# Mutating a minibinder against a Desulfobacterales STAS domain protein

Target, a STAS domain-containing protein from Desulfobacterales: MNIREIDSGLILTLPPECTIAKAEADTDRIRAMISGDIKQIELRTEAVKEMDTAYLQMLLSLKTTAERKGIPFPVSGVSAEIKRVCELYGVEIQCKEMNNVKNNHDR

Starting design, an 83-residue minibinder: MDKYKKEALAIAYLVVKNPGKPPEEVAEKAEKESKKSYLKNGLSKEKTDILVNFIKEGVEFLKKNPPETEEEKKYYYHYYEID

Modelled complex:
């Protein structure tokens, strides 16, 4: 994984192979950088050609961490491989903002 | 080994929590994907078969004993602790 820090934000560019072989090392690198005052975590996934469930679980943990901290977690370039794995388990790696205040049926 | 066993249990939970598909269909695909990944990462066929069986057994257990609280659910996540 490539990690860039820009103006209190992280840009995580995923490698072509996102598997259990890399999940722990990539977690350690993210943990070392997220300890500061990070205001955004952008995940770039367009290069991903292979993903297993272990790496997906790492990304779900990162999403949960970002949600708990109130940090925006934009995801871009979602590849067909990531879509395949996410669809298998019925999950999403993108954070959803809780801005659905317009969904009011009190008419 | 420990990470593969943790993954097998977490896969079982992801299988049974899928709201849109029968657990049997999700389990079959998850087992095939995990078997491919384990062999690629240097596990023997014998150890791989054992771990895939943990997925199968975990799915059957969680179908009968679904976790109810968030604390219970944490035992089945293979989360890499980020924070």
């Amino acid at each position: 994984m490539n990690i860039r820090e820009i103006d209190s934000g992280l840009i995580l560019t995923l490698p072509p192979e996102c598997t259990i072989a890399k999940a722990e090392a990539d977690t350690d690198r993210i943990r070392a950088m997220i300890s500061g005052d990070i205001k955004q975590i952008e995940l770039r996934t367009e290069a991903v050609k292979e993903m297993d469930t272990a790496y997906l679980q790492m990304l779900l943990s990162l999403k949960t961490t970002a949600e708990r901290k109130g940090i925006p977690f934009p995801v871009s370039g979602v590849s067909a491989e990531i879509k395949r794995v996410c669809e298998l388990y019925g999950v999403e790696i993108q954070c959803k903002e809780m801005n659905n205040v317009k969904n009011n049926h009190d008419r | 080994m420990d990470k593969y066993k943790k993954e097998a249990l977490a896969i079982a939970y992801l299988v049974v929590k899928n709201p849109g598909k029968p657990p049997e269909e999700v389990a079959e695909k998850a087992e095939k994907e995990s078997k491919k990944s384990y062999l690629k990462n240097g596990l023997s066929k014998e150890k791989t078969d054992i771990l895939v069986n943990f997925i199968k057994e975990g799915v059957e257990f969680l179908k009968k004993n679904p976790p109810e609280t968030e604390e219970e659910k944490k035992y089945y996540y293979h989360y890499y602790e980020i924070d």

The site was mostly helical, with nonpolar target residues such as I20, M58, L62, L88 and Y89 among charged ones such as D52, R68 and R84. The binder met it with its first two helices, the loop between them and its C-terminal tail. Structures and binding effects alike were computed rather than measured, and may be mistaken.

## K35R/N41L

Predicted binding of the K35R/N41L variant showed a gain over the starting design. In binder helix 2, N41 had rested against target I20, and leucine reached A21 as well, plausibly suiting this nonpolar patch. Position 35 had no stable contact with either side chain. Neither mutation was tested alone, and both entered the working design.

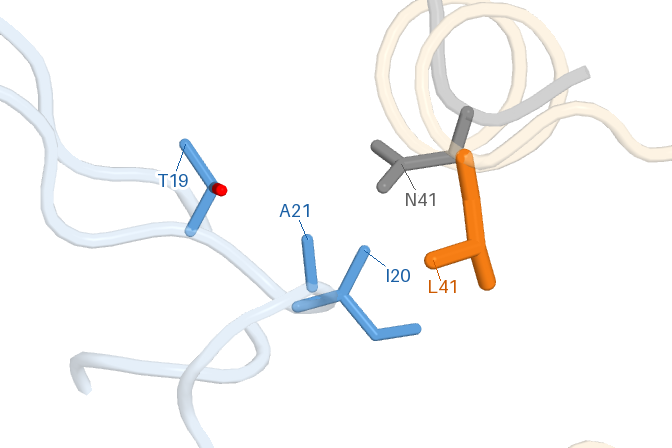
N41L beside target T19, I20 and A21, with the old side chain gray, the new one orange and target residues blue. The close-ups each come from a single predicted structure, whose polar contacts are dashed; the text follows the consensus of the predictions, so the two can differ.

## Y80L

Relative to the working design, Y80L made the predicted interaction weaker. The tail tyrosine had spread across target A23, T27, A54, Q57 and M58. Leucine kept only the M58 packing and a backbone hydrogen bond to target S61, so reduced coverage may have been the cost in this background. Y80 stayed.

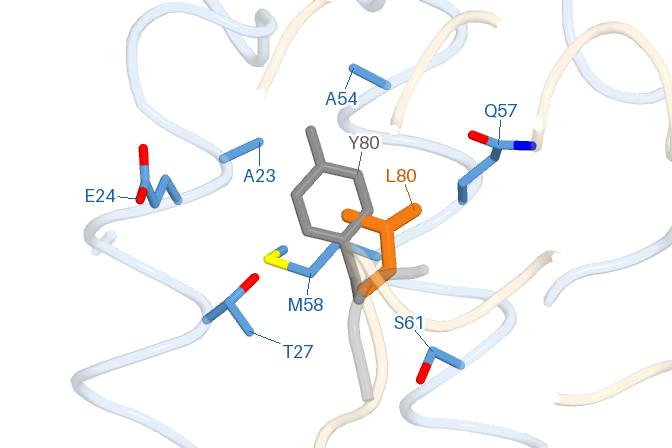
Y80L with target A23, T27, A54, Q57, M58 and S61.

## S34A/L41N/Y80L

The model indicated that S34A/L41N/Y80L greatly strengthened the interface. This time binder L80 nestled against target A23, E24, A54 and M58, while the restored N41 only grazed target I20. Position 34 made no lasting target contact before or after, though alanine generally favors a helix. Since Y80L alone had lost ground, its fit apparently depended on one or both accompanying mutations. This became the working design.

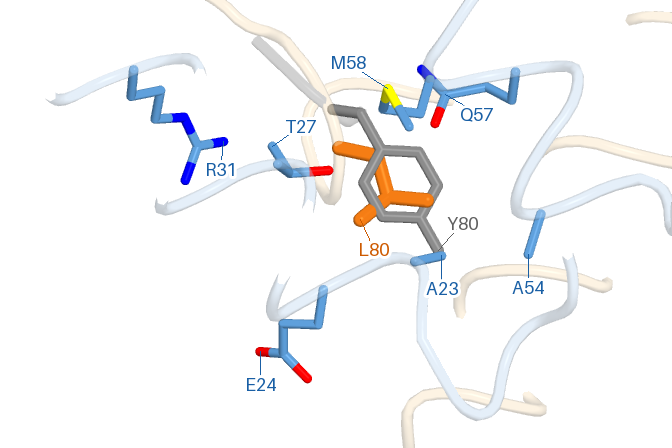
Y80L with target A23, E24, T27, A54 and M58.

## E7K/L14F

For E7K/L14F, the computed result was a large loss against the working design, and no reliable pose emerged. In binder helix 1, E7 had packed against target I20, T53 and A54 and hydrogen-bonded to the A54 backbone, while L14 lay against target Y89. Lysine cannot accept a hydrogen bond and phenylalanine may have been too bulky, but their effects could not be separated. Both were dropped.

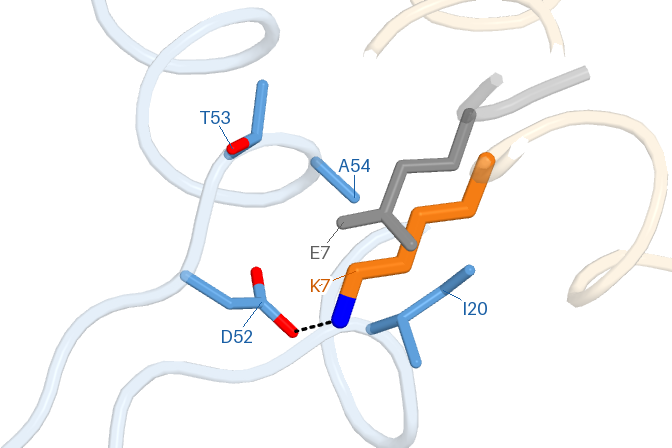
E7K with target I20, D52, T53 and A54.

## E81R

E81R left the predicted interaction about as strong as the working design's. This tail position hydrogen-bonded to target R31 through its own backbone, so the bond survived the swap. Arginine also brought positive charge near target R68, possibly offsetting any benefit. E81 was kept.

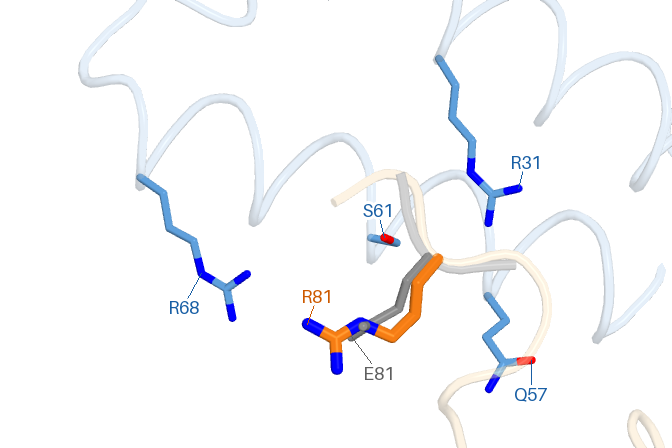
E81R with target R31, Q57, S61 and R68.

## V15I/P19N/L80F

In the model, V15I/P19N/L80F weakened the interface severely. Binder positions 15 and 19 remained at the fringe of target Y89. F80 left the leucine's spot for target T27, I30, R31, M58, S61, L62 and T65, much of it surface that binder I82 had covered at the start. The tail may have shifted unfavorably, although losing a loop proline could also have mattered. None was retained.

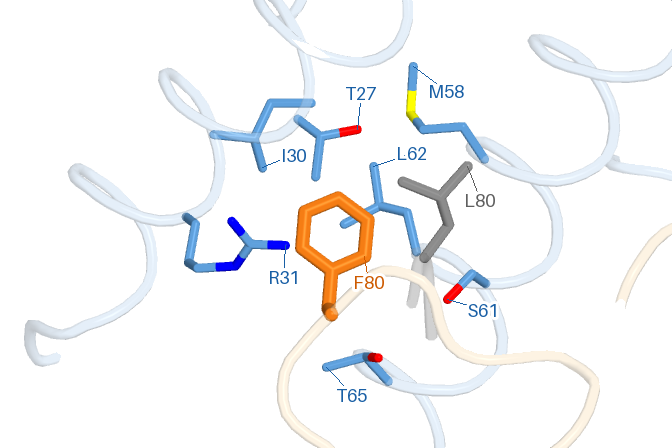
L80F with target T27, I30, R31, M58, L62 and T65, the old binder overlaid on the new pose.

## K3Y/H78K

Modelled binding of K3Y/H78K fell far below that of the working design. In helix 1, tyrosine kept the lysine's contact with target I20 and added packing and a backbone-directed hydrogen bond at target E24. Tail position 78 had no steady partner either way. Elsewhere, binder E7 lost target T53 and binder Y77 lost target Q57, so the local gains may have disturbed the wider fit. The pair was discarded.

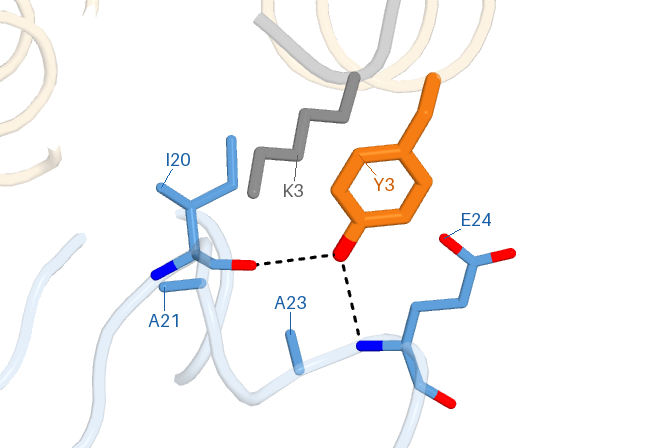
K3Y with target I20, A21, A23 and E24.

## E81K

Compared with the working design, E81K made the predicted interaction stronger. The backbone hydrogen bond to target R31 persisted, and binder Y79 gained one from its backbone to target Q57. Unlike arginine, lysine showed no close approach to target R68, which may explain why the same charge reversal fared better here. K81 joined the working design.

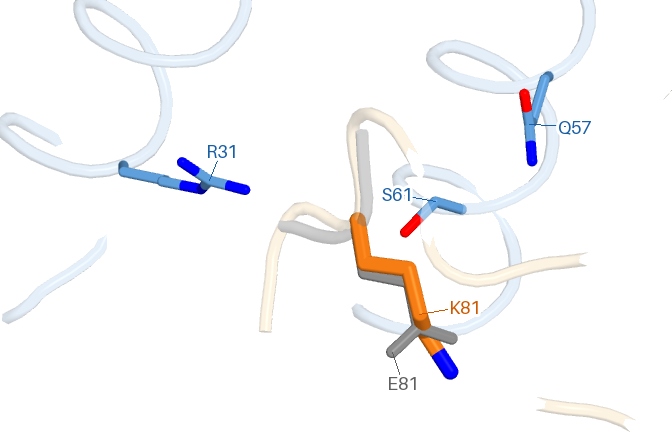
E81K with target R31, Q57 and S61.

## E7Y

The model had E7Y weakening the interface sharply. Tyrosine still packed against target I20, T53 and A54, but lost the glutamate's hydrogen bonds to the T53 and A54 backbone. A carboxylate suits exposed backbone NH groups at the start of a helix, and those bonds seemingly outweighed repulsion from target D52. E7 stayed.

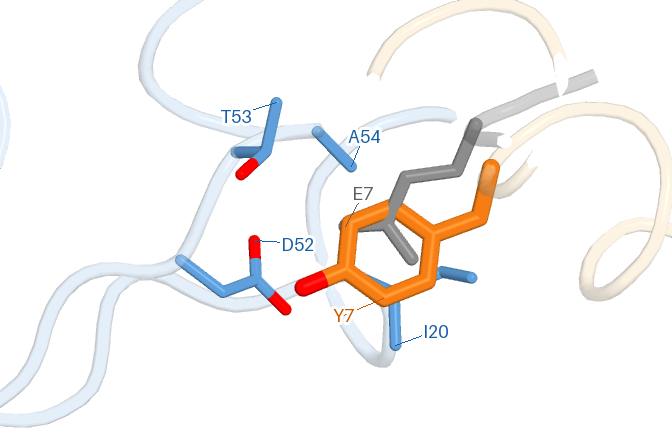
E7Y with target I20, D52, T53 and A54.

## K3L/E33D/K81L

The predicted result for K3L/E33D/K81L was a large loss relative to the working design. Binder L3 still touched target I20, and the shorter D33 in helix 2 preserved the salt bridge to target R84. L81 lost the backbone bond to target R31, and binder Y79 lost its hydrogen bond to target E24. A loosened tail was one possible cause, but no mutation was isolated, and all were dropped.

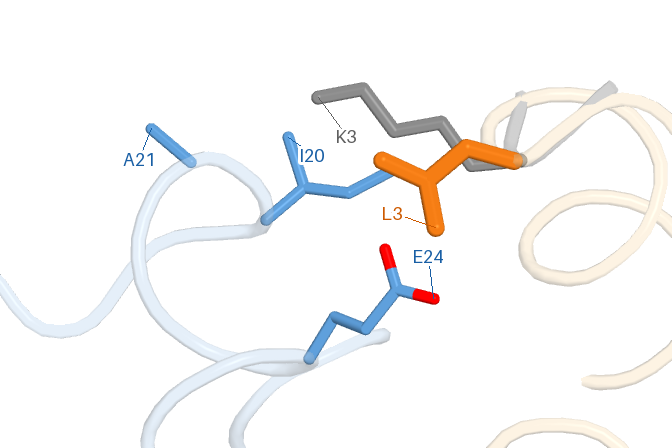
K3L with target I20, A21 and E24.

## Y13H/K17H/E33Q

Against the working design, Y13H/K17H/E33Q made the computed interaction much weaker. Helix 1 positions 13 and 17 had no stable target contacts before or after. Binder Q33 replaced the salt bridge to target R84 with a hydrogen bond, giving up charge attraction, though the histidines may have contributed indirectly. The variant was set aside.

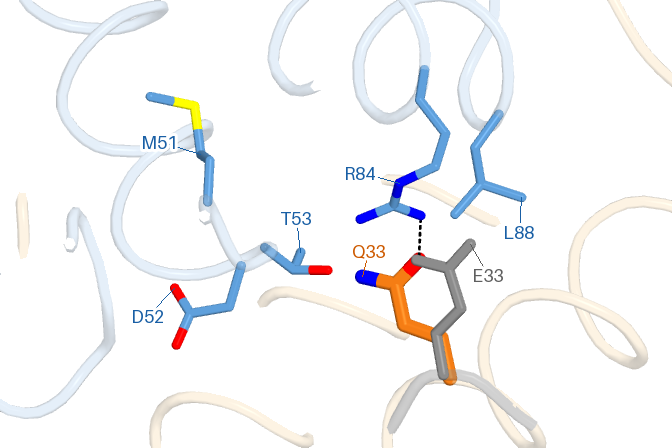
E33Q with target D52, T53, R84 and L88.

## N18Q

According to the model, N18Q weakened the interface greatly. In the loop after helix 1, N18 had hydrogen-bonded to the backbone of target L88 and packed against Y89. Glutamine only brushed target Y89 and V91, and binder P19 came away from target G90. One extra methylene probably put the amide out of register. N18 was kept.

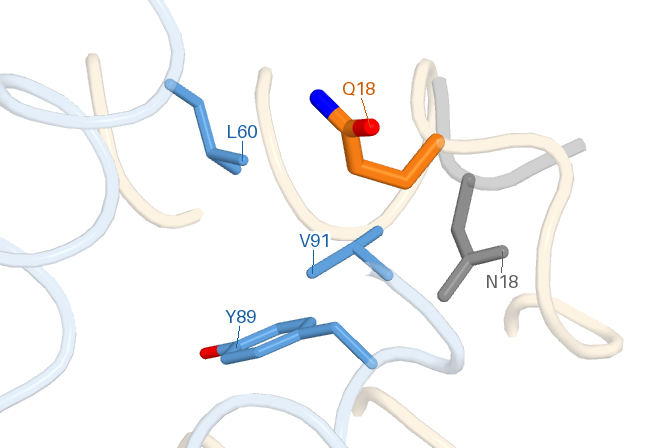
N18Q with target L60, Y89 and V91, the old binder overlaid on the new pose.

## L14V/Y76Q/Y77V

Predicted binding of L14V/Y76Q/Y77V was far poorer than the working design's, with no dependable pose. Binder L14 had packed against target Y89, and Y77 against target Q57, which Y76 in helix 4 barely reached. Shrinking all three may have removed interface packing or internal support. None was carried forward.

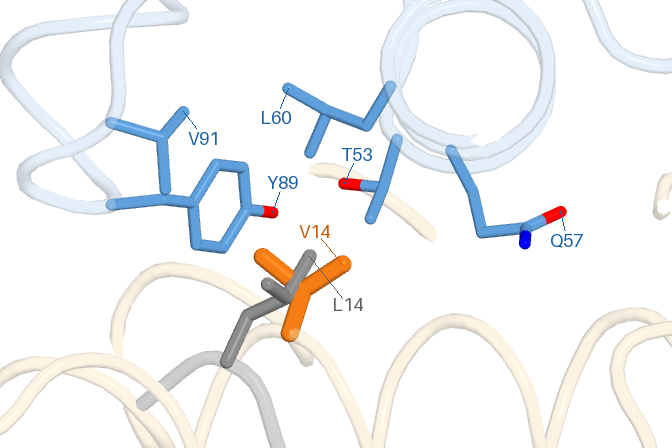
L14V with target T53, Q57, L60, Y89 and V91.

## Y4I

Relative to the working design, Y4I made the predicted interaction much weaker. The helix 1 tyrosine had lain against target I20, whereas isoleucine found no steady partner. Binder K3 and E7 also lost I20, suggesting that the ring's reach helped seat this end of the helix. Y4 stayed.

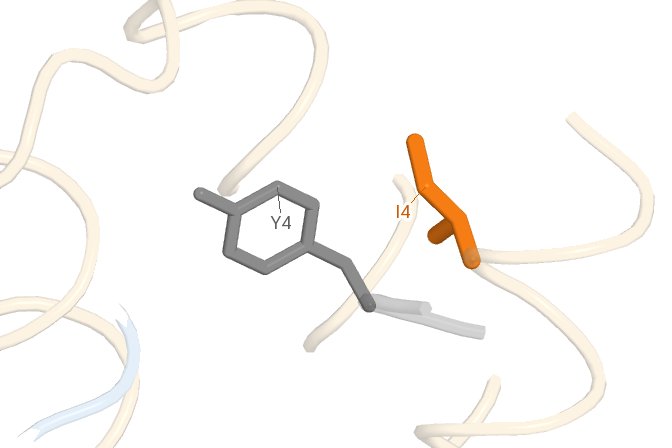
Y4I with the old binder overlaid on the new pose and no target residue near enough to draw.

## A30Q

The model indicated that A30Q badly weakened the interface, and it could not place the binder with confidence. A30 in helix 2 had packed against target Y89, where there was probably too little room for a longer, polar side chain. Alanine was retained.

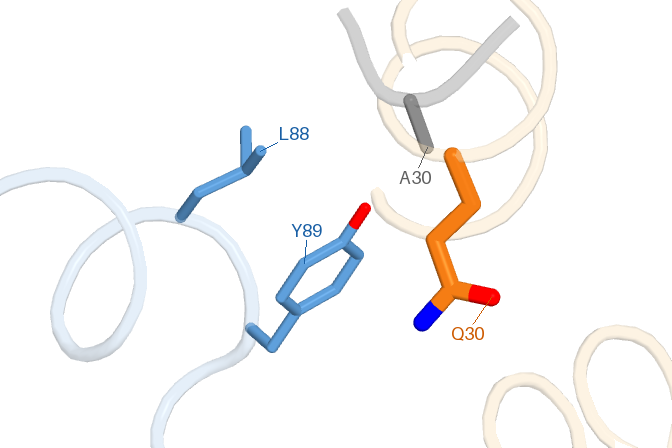
A30Q with target L88 and Y89.

## E33V

For E33V, the computed result was a large loss against the working design. Binder E33 had formed a salt bridge with target R84, which the short, uncharged valine scarcely reached. Binder V26 also lost target L88. This single mutation supported a role for the charge pair, although valine also suits helices poorly. E33 stayed.

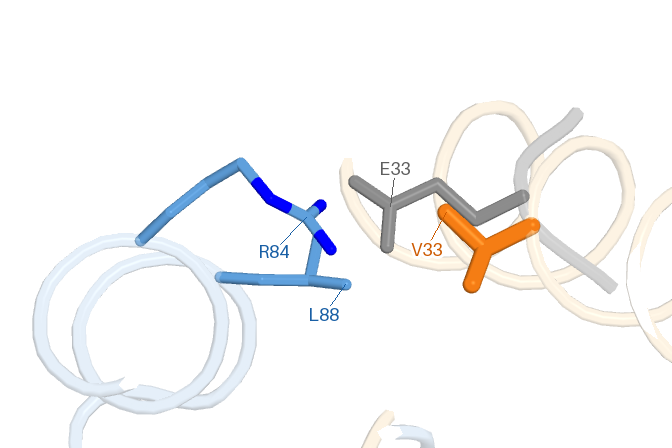
E33V with target R84 and L88.

## The final design and what the target favors

The best design overall carried S34A/K35R/Y80L/E81K. It had a confidently modelled interface and was predicted to bind far better than the starting design.

Final sequence: MDKYKKEALAIAYLVVKNPGKPPEEVAEKAEKEARKSYLKNGLSKEKTDILVNFIKEGVEFLKKNPPETEEEKKYYYHYLKID

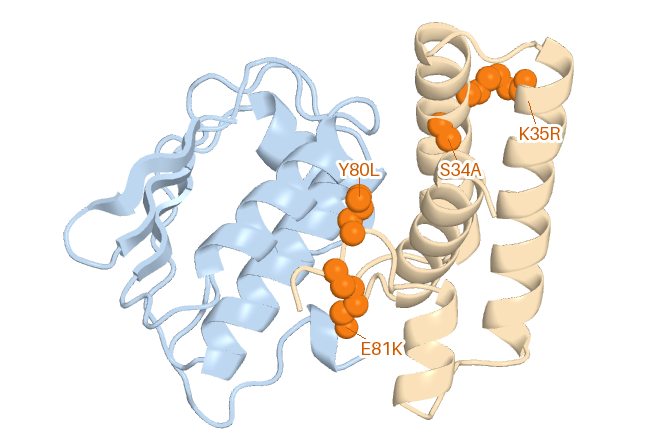
The final complex, with the target pale blue, the binder pale orange and side chains that differ from the start as orange spheres.

Along the helices and their connecting loop, the predictions favored keeping the original contacts: aromatic Y4 against target I20, a carboxylate at binder position 7 for the T53 and A54 backbone, and acidic E33 opposite target R84. Around target L88 and Y89 they favored the short amide of N18, a small residue at position 30 and, less certainly, leucine at 14.

In the tail, they favored leucine at 80 against target A23, E24, A54 and M58, though only alongside A34 and N41, and lysine over glutamate or arginine at 81. Binder I82 against target I30, I34 and L62, and D83 paired with target R68, completed the modelled interface but were never varied.

The predictions argued against lengthening the side chains at 18 or 30, removing the acids at 7 or 33, and replacing the ring at 4 with isoleucine. Extra local contacts, as with Y3 or F80, did not ensure better predicted binding.